A minibinder for Mth938 domain-containing protein

The starting design is a helical minibinder of 85 residues that sits against strands, loops and a helix of its target, Mth938 domain-containing protein. The structures and outcomes described here all come from computation, and nothing was measured.

Target sequence: MASPKIASLSWGQMKVQGSTLTYKDCKVWPGGSRAWDWRETGTEHSPGVQPADVKEVAEKGVQTLVIGRGMSEALKVPPSTVEYLEKQGIDVRVLQTEQAVKEYNALVAQGVRVGGVFHSTC

Starting design: MEELKRKLLKNAKSEDVRRRLERVFERFEGWMEARDRGEEDPEEMAGYFSLEDMREMFRLIREIAKDNGWSYEELIKEWDDLQDQ

Co-folded model of the target and the binder:
């Protein structure tokens, strides 16, 4: 399954190809997307994105996982989360969310099996 | 949110910065009102508060933080946490 393109990004609003939902926070992987609900993992801006937040996407067999850490980069990404992904051979890109979306869509256009988790407010 | 907005406006050292911040906060408040009415279309929501408005707001907050010796990162975290309530 191909990775879906992120169709639009604005403050607090994201649309993903193939989904009728509008997301504030989203997970994306080859063939799918869903809301990224921080309550499932207990995630907060600090200490930030946990391995549990990225596990579902990582398990889809992605080559690269892009993390959009917020429009103002307020969402931390601890080294333990990056290490968790790298131990599985996954290339990790941690970026401000506008840049993360651009990078993610460029990887989609290249045919890379890319996934991501994105935070579209601070 | 109102407390944080008031703090930032009170401590803007330049009239130019204060007026620009007031304008972007007015647009952001329109965005919040639209969200509260259930608007979910990203293009409609961008009409209330665009990415350019967002960039201007963050630049102004960063400037105010610098001028007052405050941590920009702590201010932004506080603001984002308030929006989750």
């Amino acid at each position: 399954m191909a990775s879906p393109k992120i169709a639009s990004l604005s403050w607090g609003q994201m649309k993903v190809q193939g989904s009728t939902l509008t997301y504030k926070d989203c997970k994306v992987w080859p063939g799918g997307s869903r809301a990224w609900d921080w309550r499932e993992t207990g995630t907060e801006h600090s200490p930030g994105v946990q391995p549990a937040d990225v596990k579902e996407v990582a398990e889809k067999g992605v080559q690269t996982l892009v993390i959009g850490r917020g429009m103002s980069e307020a969402l931390k990404v601890p080294p333990s989360t990056v290490e968790y992904l790298e131990k599985q051979g996954i290339d990790v890109r941690v970026l401000q969310t506008e840049q993360a979306v651009k990078e993610y869509n460029a990887l989609v256009a290249q045919g890379v099996r890319v996934g991501g988790v994105f935070h579209s407010t601070c | 949110m109102e407390e944080l907005k008031r703090k930032l406006l009170k401590n803007a050292k330049s009239e130019d910065v204060r007026r620009r911040l007031e304008r972007v906060f007015e647009r952001f408040e329109g965005w919040m009102e639209a969200r509260d009415r259930g608007e979910e279309d990203p293009e409609e929501m961008a009409g209330y508060f665009s990415l350019e408005d967002m960039r201007e707001m963050f630049r102004l907050i960063r400037e105010i933080a610098k001028d007052n010796g405050w941590s920009y990162e702590e201010l932004i975290k506080e603001w984002d946490d308030l929006q989750d309530q």

Binder residues Phe28, Trp31, Phe49, Met54 and Phe58 gather around Trp11 in a target loop. The binder's Arg55 pairs with target Glu98, while its fifth helix lies along target His45 and the end of the target chain, Thr121 and Cys122. Each variant mutates the running best, initially the starting design, and is compared with it.

1. What happens when methionine 54, which rests on target Trp11 and Met71 from helix 4, is mutated to phenylalanine? Prediction: The calculation disfavors the variant, and methionine stays. The ring keeps both contacts and adds target Ser72, but binder Phe58 loses target Met71 and Ser72, and binder Phe28 leaves Trp11. A rigid ring here probably crowds its neighbors.

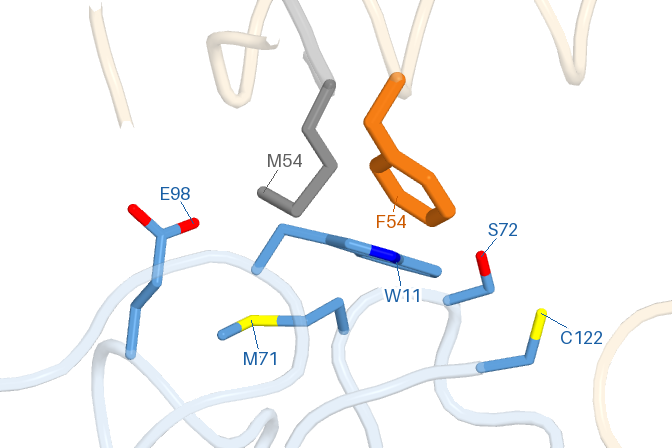
Methionine 54 to phenylalanine, with the old side chain in gray, the new one in orange and target residues including Trp11, Met71 and Ser72 in blue. These views use one predicted model apiece and draw its polar contacts as dashes; some don't hold up in repeat predictions, and the text doesn't count them.

2. In helix 2, the binder's Phe28 lies against target Trp11. What does phenylalanine 28 to glutamine do? Prediction: The mutation is predicted to be neutral and is not kept. Gln28 finds no lasting partner on the target, while binder Gln83 comes to touch Trp11. This phenylalanine's contact seems dispensable in the present setting.

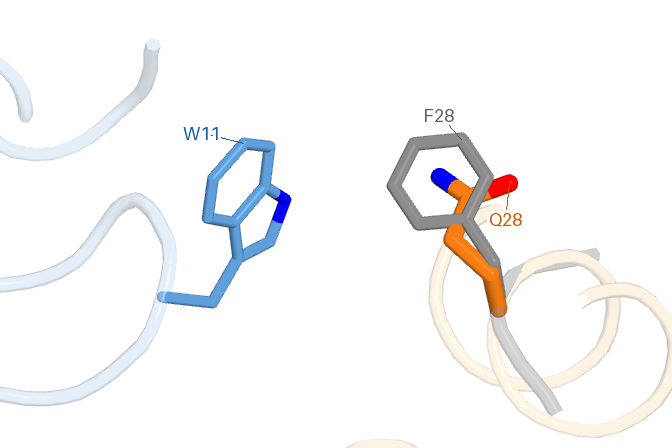
Phenylalanine 28 to glutamine, beside target Trp11.

3. How does methionine 54 to tyrosine fare, at the position touching target Trp11 and Met71? Prediction: A deleterious effect is predicted, so the starting design stands. Tyr54 keeps both contacts and hydrogen bonds to the Met71 backbone, yet binder Phe58 again loses target Met71 and Ser72. The added bond apparently cannot make up for the crowding.

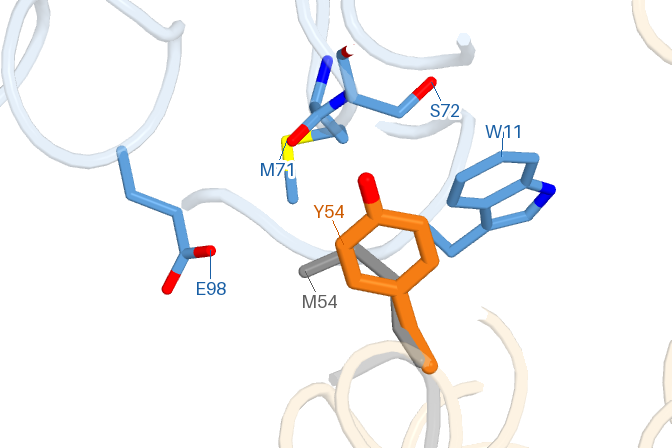
Methionine 54 to tyrosine, with target Trp11, Met71 and Ser72.

4. The binder's Glu40, in a loop, only grazes target Gln13 and Thr22. What follows from glutamate 40 to asparagine? Prediction: The variant is favored and becomes the running best. Asn40 settles against Thr22. A shorter, uncharged amide may fit beside this small polar residue more easily than a carboxylate, which prefers to stay in water.

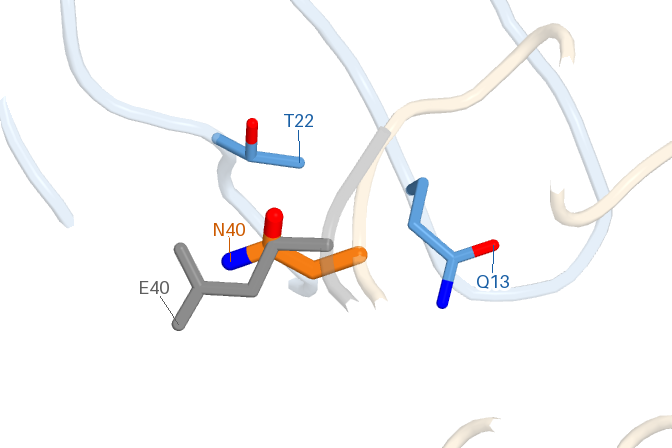
Glutamate 40 to asparagine, near target Gln13 and Thr22.

5. From helix 4, binder Arg55 forms a salt bridge with target Glu98. What is the effect of arginine 55 to glutamine? Prediction: The change comes out neutral, and arginine stays. Gln55 only brushes Glu98, while binder Tyr72 gains a hydrogen bond to target Ser72. The salt bridge may contribute little, or gains elsewhere may offset its loss.

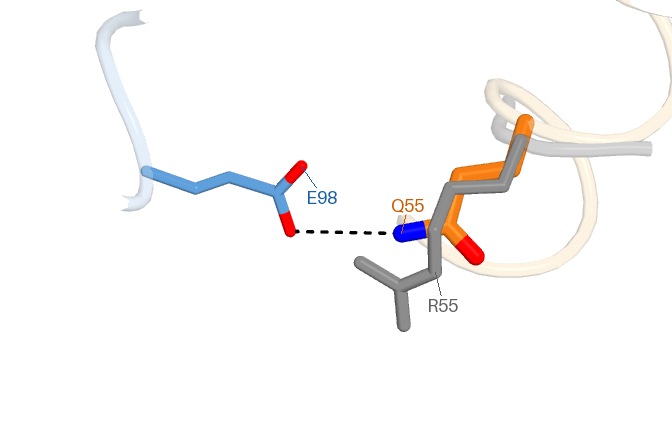
Arginine 55 to glutamine, with target Glu98.

6. What if phenylalanine 49, a binder loop residue leaning on target Trp11, is mutated to aspartate? Prediction: The mutation is predicted to be strongly deleterious and is dropped. The binder can no longer be placed reliably, so there are no new contacts to read. A small charged group is probably a poor substitute for a ring covering tryptophan.

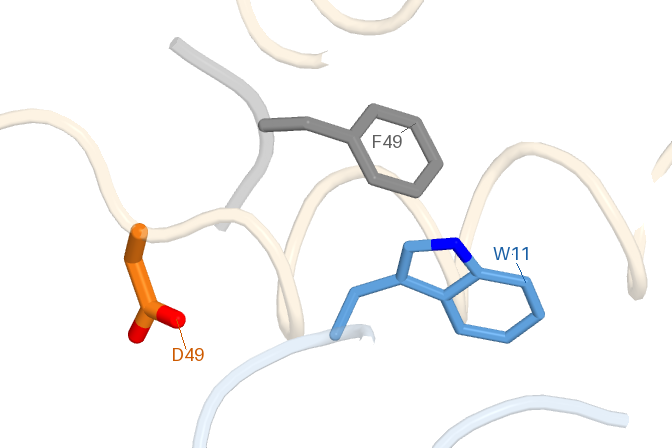
Phenylalanine 49 to aspartate, laid onto the earlier design's pose beside target Trp11.

7. How does arginine 55 to histidine fare, at the site of the salt bridge to target Glu98? Prediction: The calculation favors it, and His55 is carried forward. The histidine both hydrogen bonds to Glu98 and rests against it. Since glutamine merely matches arginine, a close fit with a hydrogen bond seems to matter more than a full positive charge.

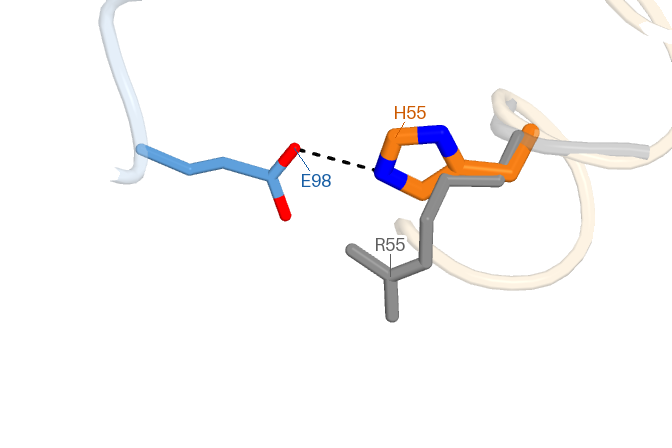
Arginine 55 to histidine, with target Glu98.

8. What comes of phenylalanine 49 to serine, where the binder loop meets target Trp11? Prediction: This variant is heavily disfavored, and Phe49 remains. Once more the binder's placement is uncertain. Serine carries no charge, so the likely problem it shares with aspartate is the loss of a large nonpolar surface against Trp11.

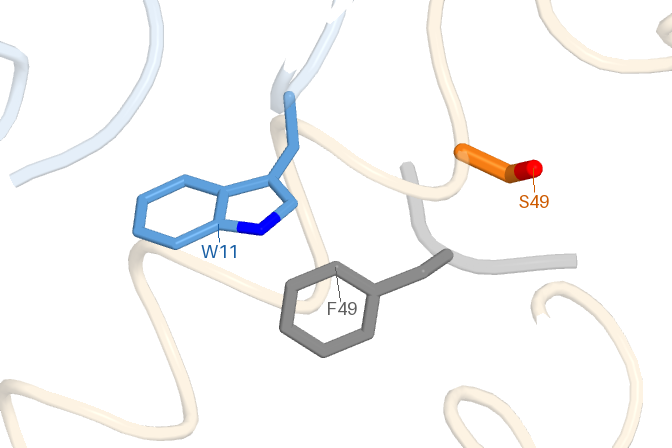
Phenylalanine 49 to serine, superimposed on the earlier design's pose with target Trp11.

9. Binder Met54 lies against target Trp11 and Met71. What does methionine 54 to glycine do? Prediction: It is predicted to be highly beneficial and joins the running best. Gly54 hardly reaches Trp11, but binder Leu51 now touches Trp11 and Met71, and binder Met57 meets Trp11, although binder Trp79 and Gln83 lose contacts. Glycine usually destabilizes a helix, but here the freed space may let its neighbors close around the target.

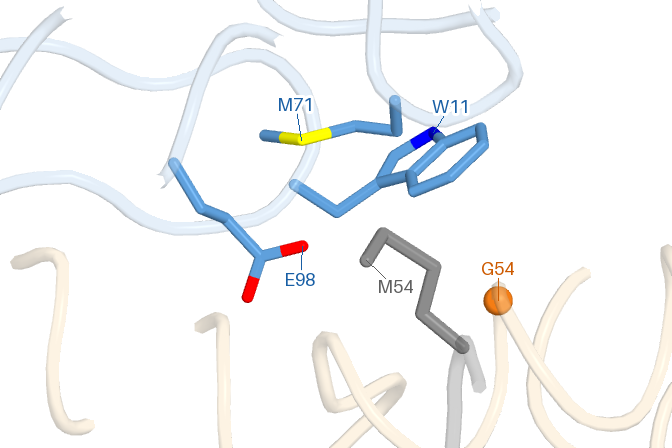
Methionine 54 to glycine, with target Trp11, Met71 and Glu98.

10. Binder Leu51, in helix 4, touches target Ser10, Trp11, Met71 and Glu98. What about leucine 51 to asparagine? Prediction: The calculation strongly disfavors the mutation, so leucine is retained. Asn51 hydrogen bonds to Glu98 and the Trp11 backbone, but its packing against Ser10 and Trp11 is gone. The polar bonds probably cannot repay the cost of burying an amide in place of leucine.

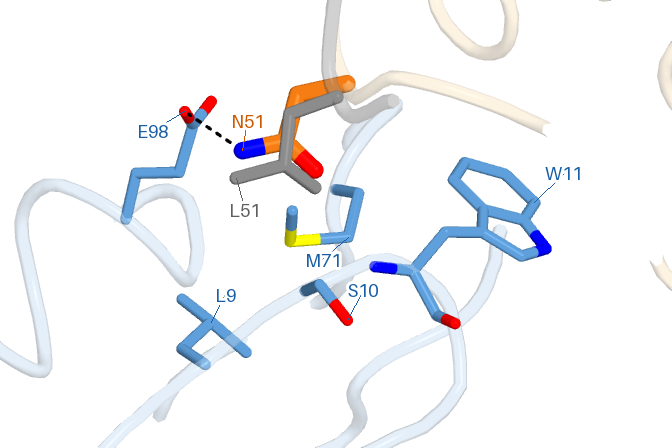
Leucine 51 to asparagine, among target Ser10, Trp11, Met71 and Glu98.

11. In helix 5, binder Asp80 hydrogen bonds to target His45, His119, Thr121 and the Cys122 backbone. What results from aspartate 80 to serine? Prediction: The effect is predicted to be deleterious, and Asp80 stays. Ser80 still touches His45 and Cys122 but makes none of those bonds. Its lone hydroxyl is probably too short in reach to replace the carboxylate.

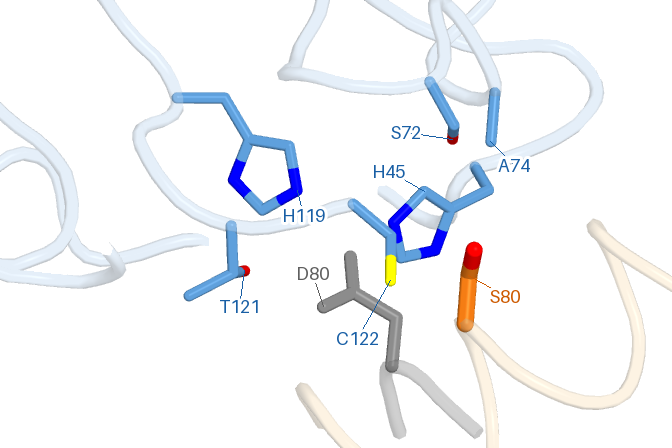
Aspartate 80 to serine, with target His45, His119, Thr121 and Cys122.

12. What happens when phenylalanine 28, still against target Trp11, is mutated to arginine? Prediction: The variant is strongly disfavored and set aside. Arg28 hydrogen bonds to the Trp11 backbone, while binder Trp31 loses its own bond to that backbone and its packing against Trp11. The long, charged side chain appears to displace a useful neighbor.

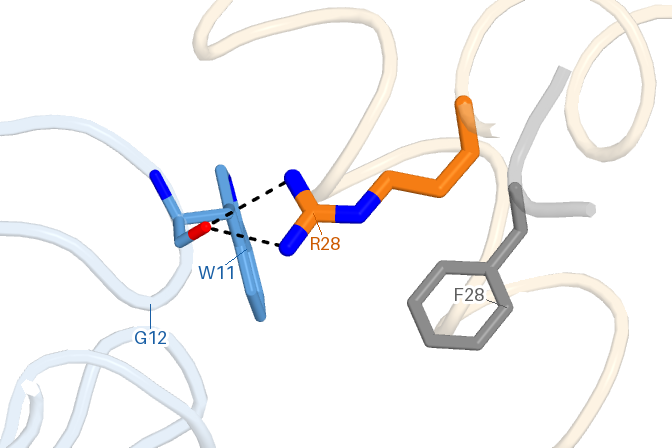
Phenylalanine 28 to arginine, near target Trp11 and Gly12.

13. How does phenylalanine 28 to aspartate fare, at the same contact with target Trp11? Prediction: A large deleterious effect is predicted, and Phe28 is kept. Asp28 has no stable target contact, binder Met57 leaves Trp11, and binder Phe58 leaves target Met71. Charge of either sign may be unwelcome by this nonpolar cluster. However, the neutral glutamine result comes with Met54 present, so the comparison is imperfect.

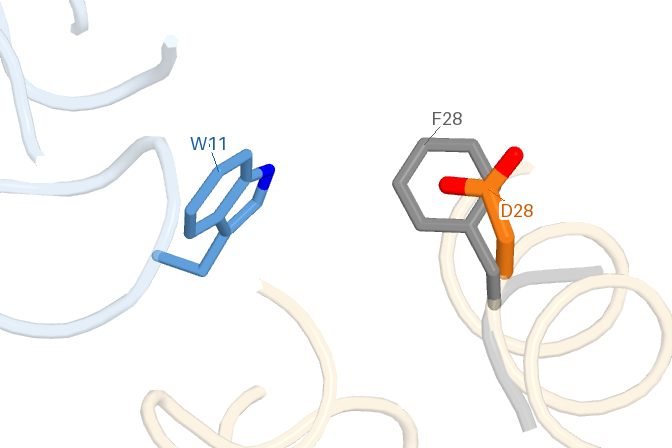
Phenylalanine 28 to aspartate, beside target Trp11.

14. Binder Lys77, in helix 5, rests on target His45 and lies near target Lys76. What does lysine 77 to isoleucine do? Prediction: The mutation is predicted to be beneficial and is carried forward. Ile77 keeps the His45 contact, and binder Trp79 regains target Trp11 and Cys122, though binder Phe28 and Met57 leave Trp11. Relief of repulsion between the lysines is a plausible cause.

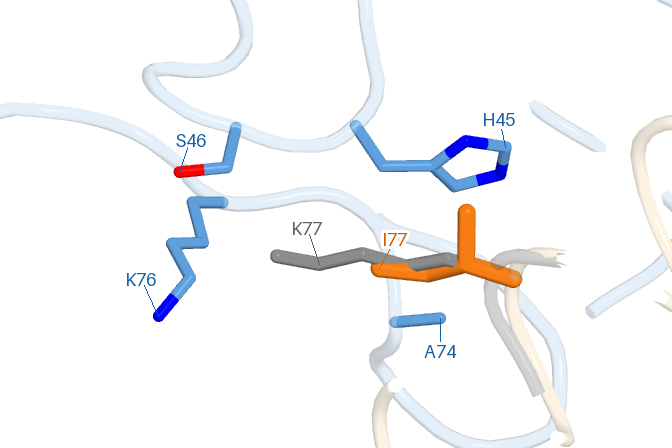
Lysine 77 to isoleucine, with target His45 and Lys76.

15. What if aspartate 80, bonded to target His45, His119, Thr121 and the Cys122 backbone, is mutated to phenylalanine? Prediction: The calculation disfavors this by a wide margin, leaving the running best unchanged. Phe80 lies against target Trp11 and Cys122, and the hydrogen bond network disappears. Together with the serine result, this suggests that packing cannot replace those polar bonds.

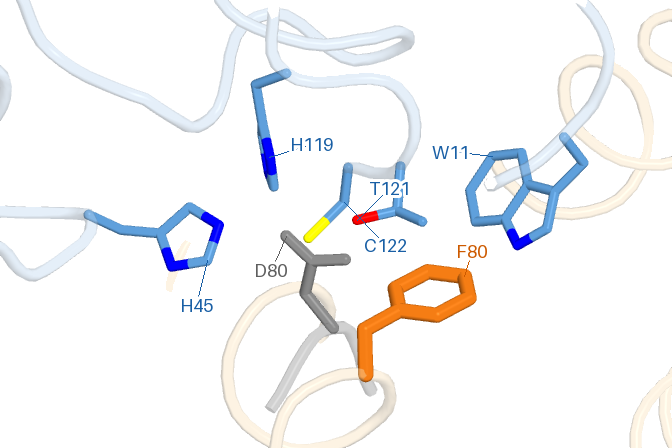
Aspartate 80 to phenylalanine, with target Trp11, His45, His119, Thr121 and Cys122.

16. Binder Gly54 makes only glancing contact with target Trp11. What is the effect of glycine 54 to methionine? Prediction: The variant is disfavored, and glycine stays. Met54 recovers its contacts with target Trp11 and Met71, but binder Leu51 loses Trp11, and binder Glu39 and Asn40 lose target Gln13 and Thr22. As with the aromatic rings, bulk here seems to hinder the fit elsewhere.

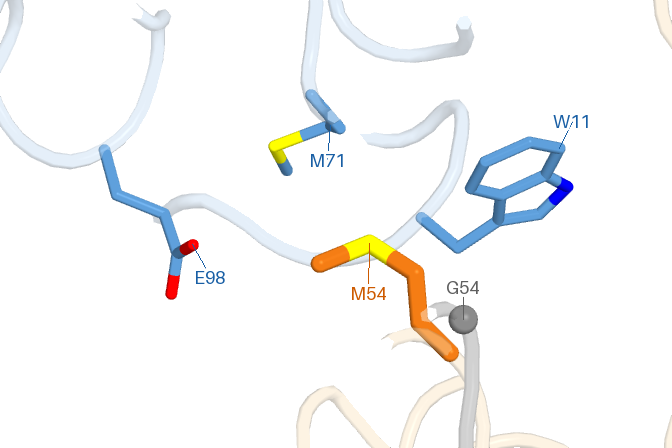
Glycine 54 to methionine, with target Trp11, Met71 and Glu98.

The best design overall is variant 14, which combines glutamate 40 to asparagine, methionine 54 to glycine, arginine 55 to histidine and lysine 77 to isoleucine. The calculation strongly favors it over the start, and its interface is predicted with confidence.

Final design: MEELKRKLLKNAKSEDVRRRLERVFERFEGWMEARDRGENDPEEMAGYFSLEDGHEMFRLIREIAKDNGWSYEELIIEWDDLQDQ

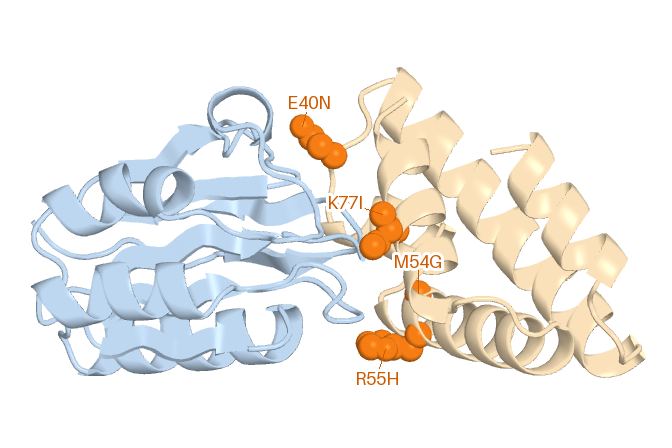
The whole final complex, with the target in pale blue, the binder in pale orange and the side chains that differ from the start as orange spheres.

Against this target, the predictions favor a close nonpolar wrap around target Trp11 and nearby Met71, supplied by binder Trp31, Phe49, Leu51, Phe58 and Trp79. Of these, only positions 49 and 51 are varied, and both strongly prefer their hydrophobic side chains to the polar replacements. Glycine is favored at position 54, apparently because it leaves room for its neighbors. The other anchor is polar, with binder Asp80 bonding to target His45, His119, Thr121 and the Cys122 backbone.

Around these anchors, the predictions favor asparagine at binder position 40 against target Thr22, histidine at 55 against target Glu98, and uncharged isoleucine at 77 near target His45 and Lys76. They disfavor bulk at 54, charge at 28, small polar residues at 49 or 51, and loss of the carboxylate at 80. A new hydrogen bond is not enough to favor a variant when it costs packing around target Trp11 and Met71.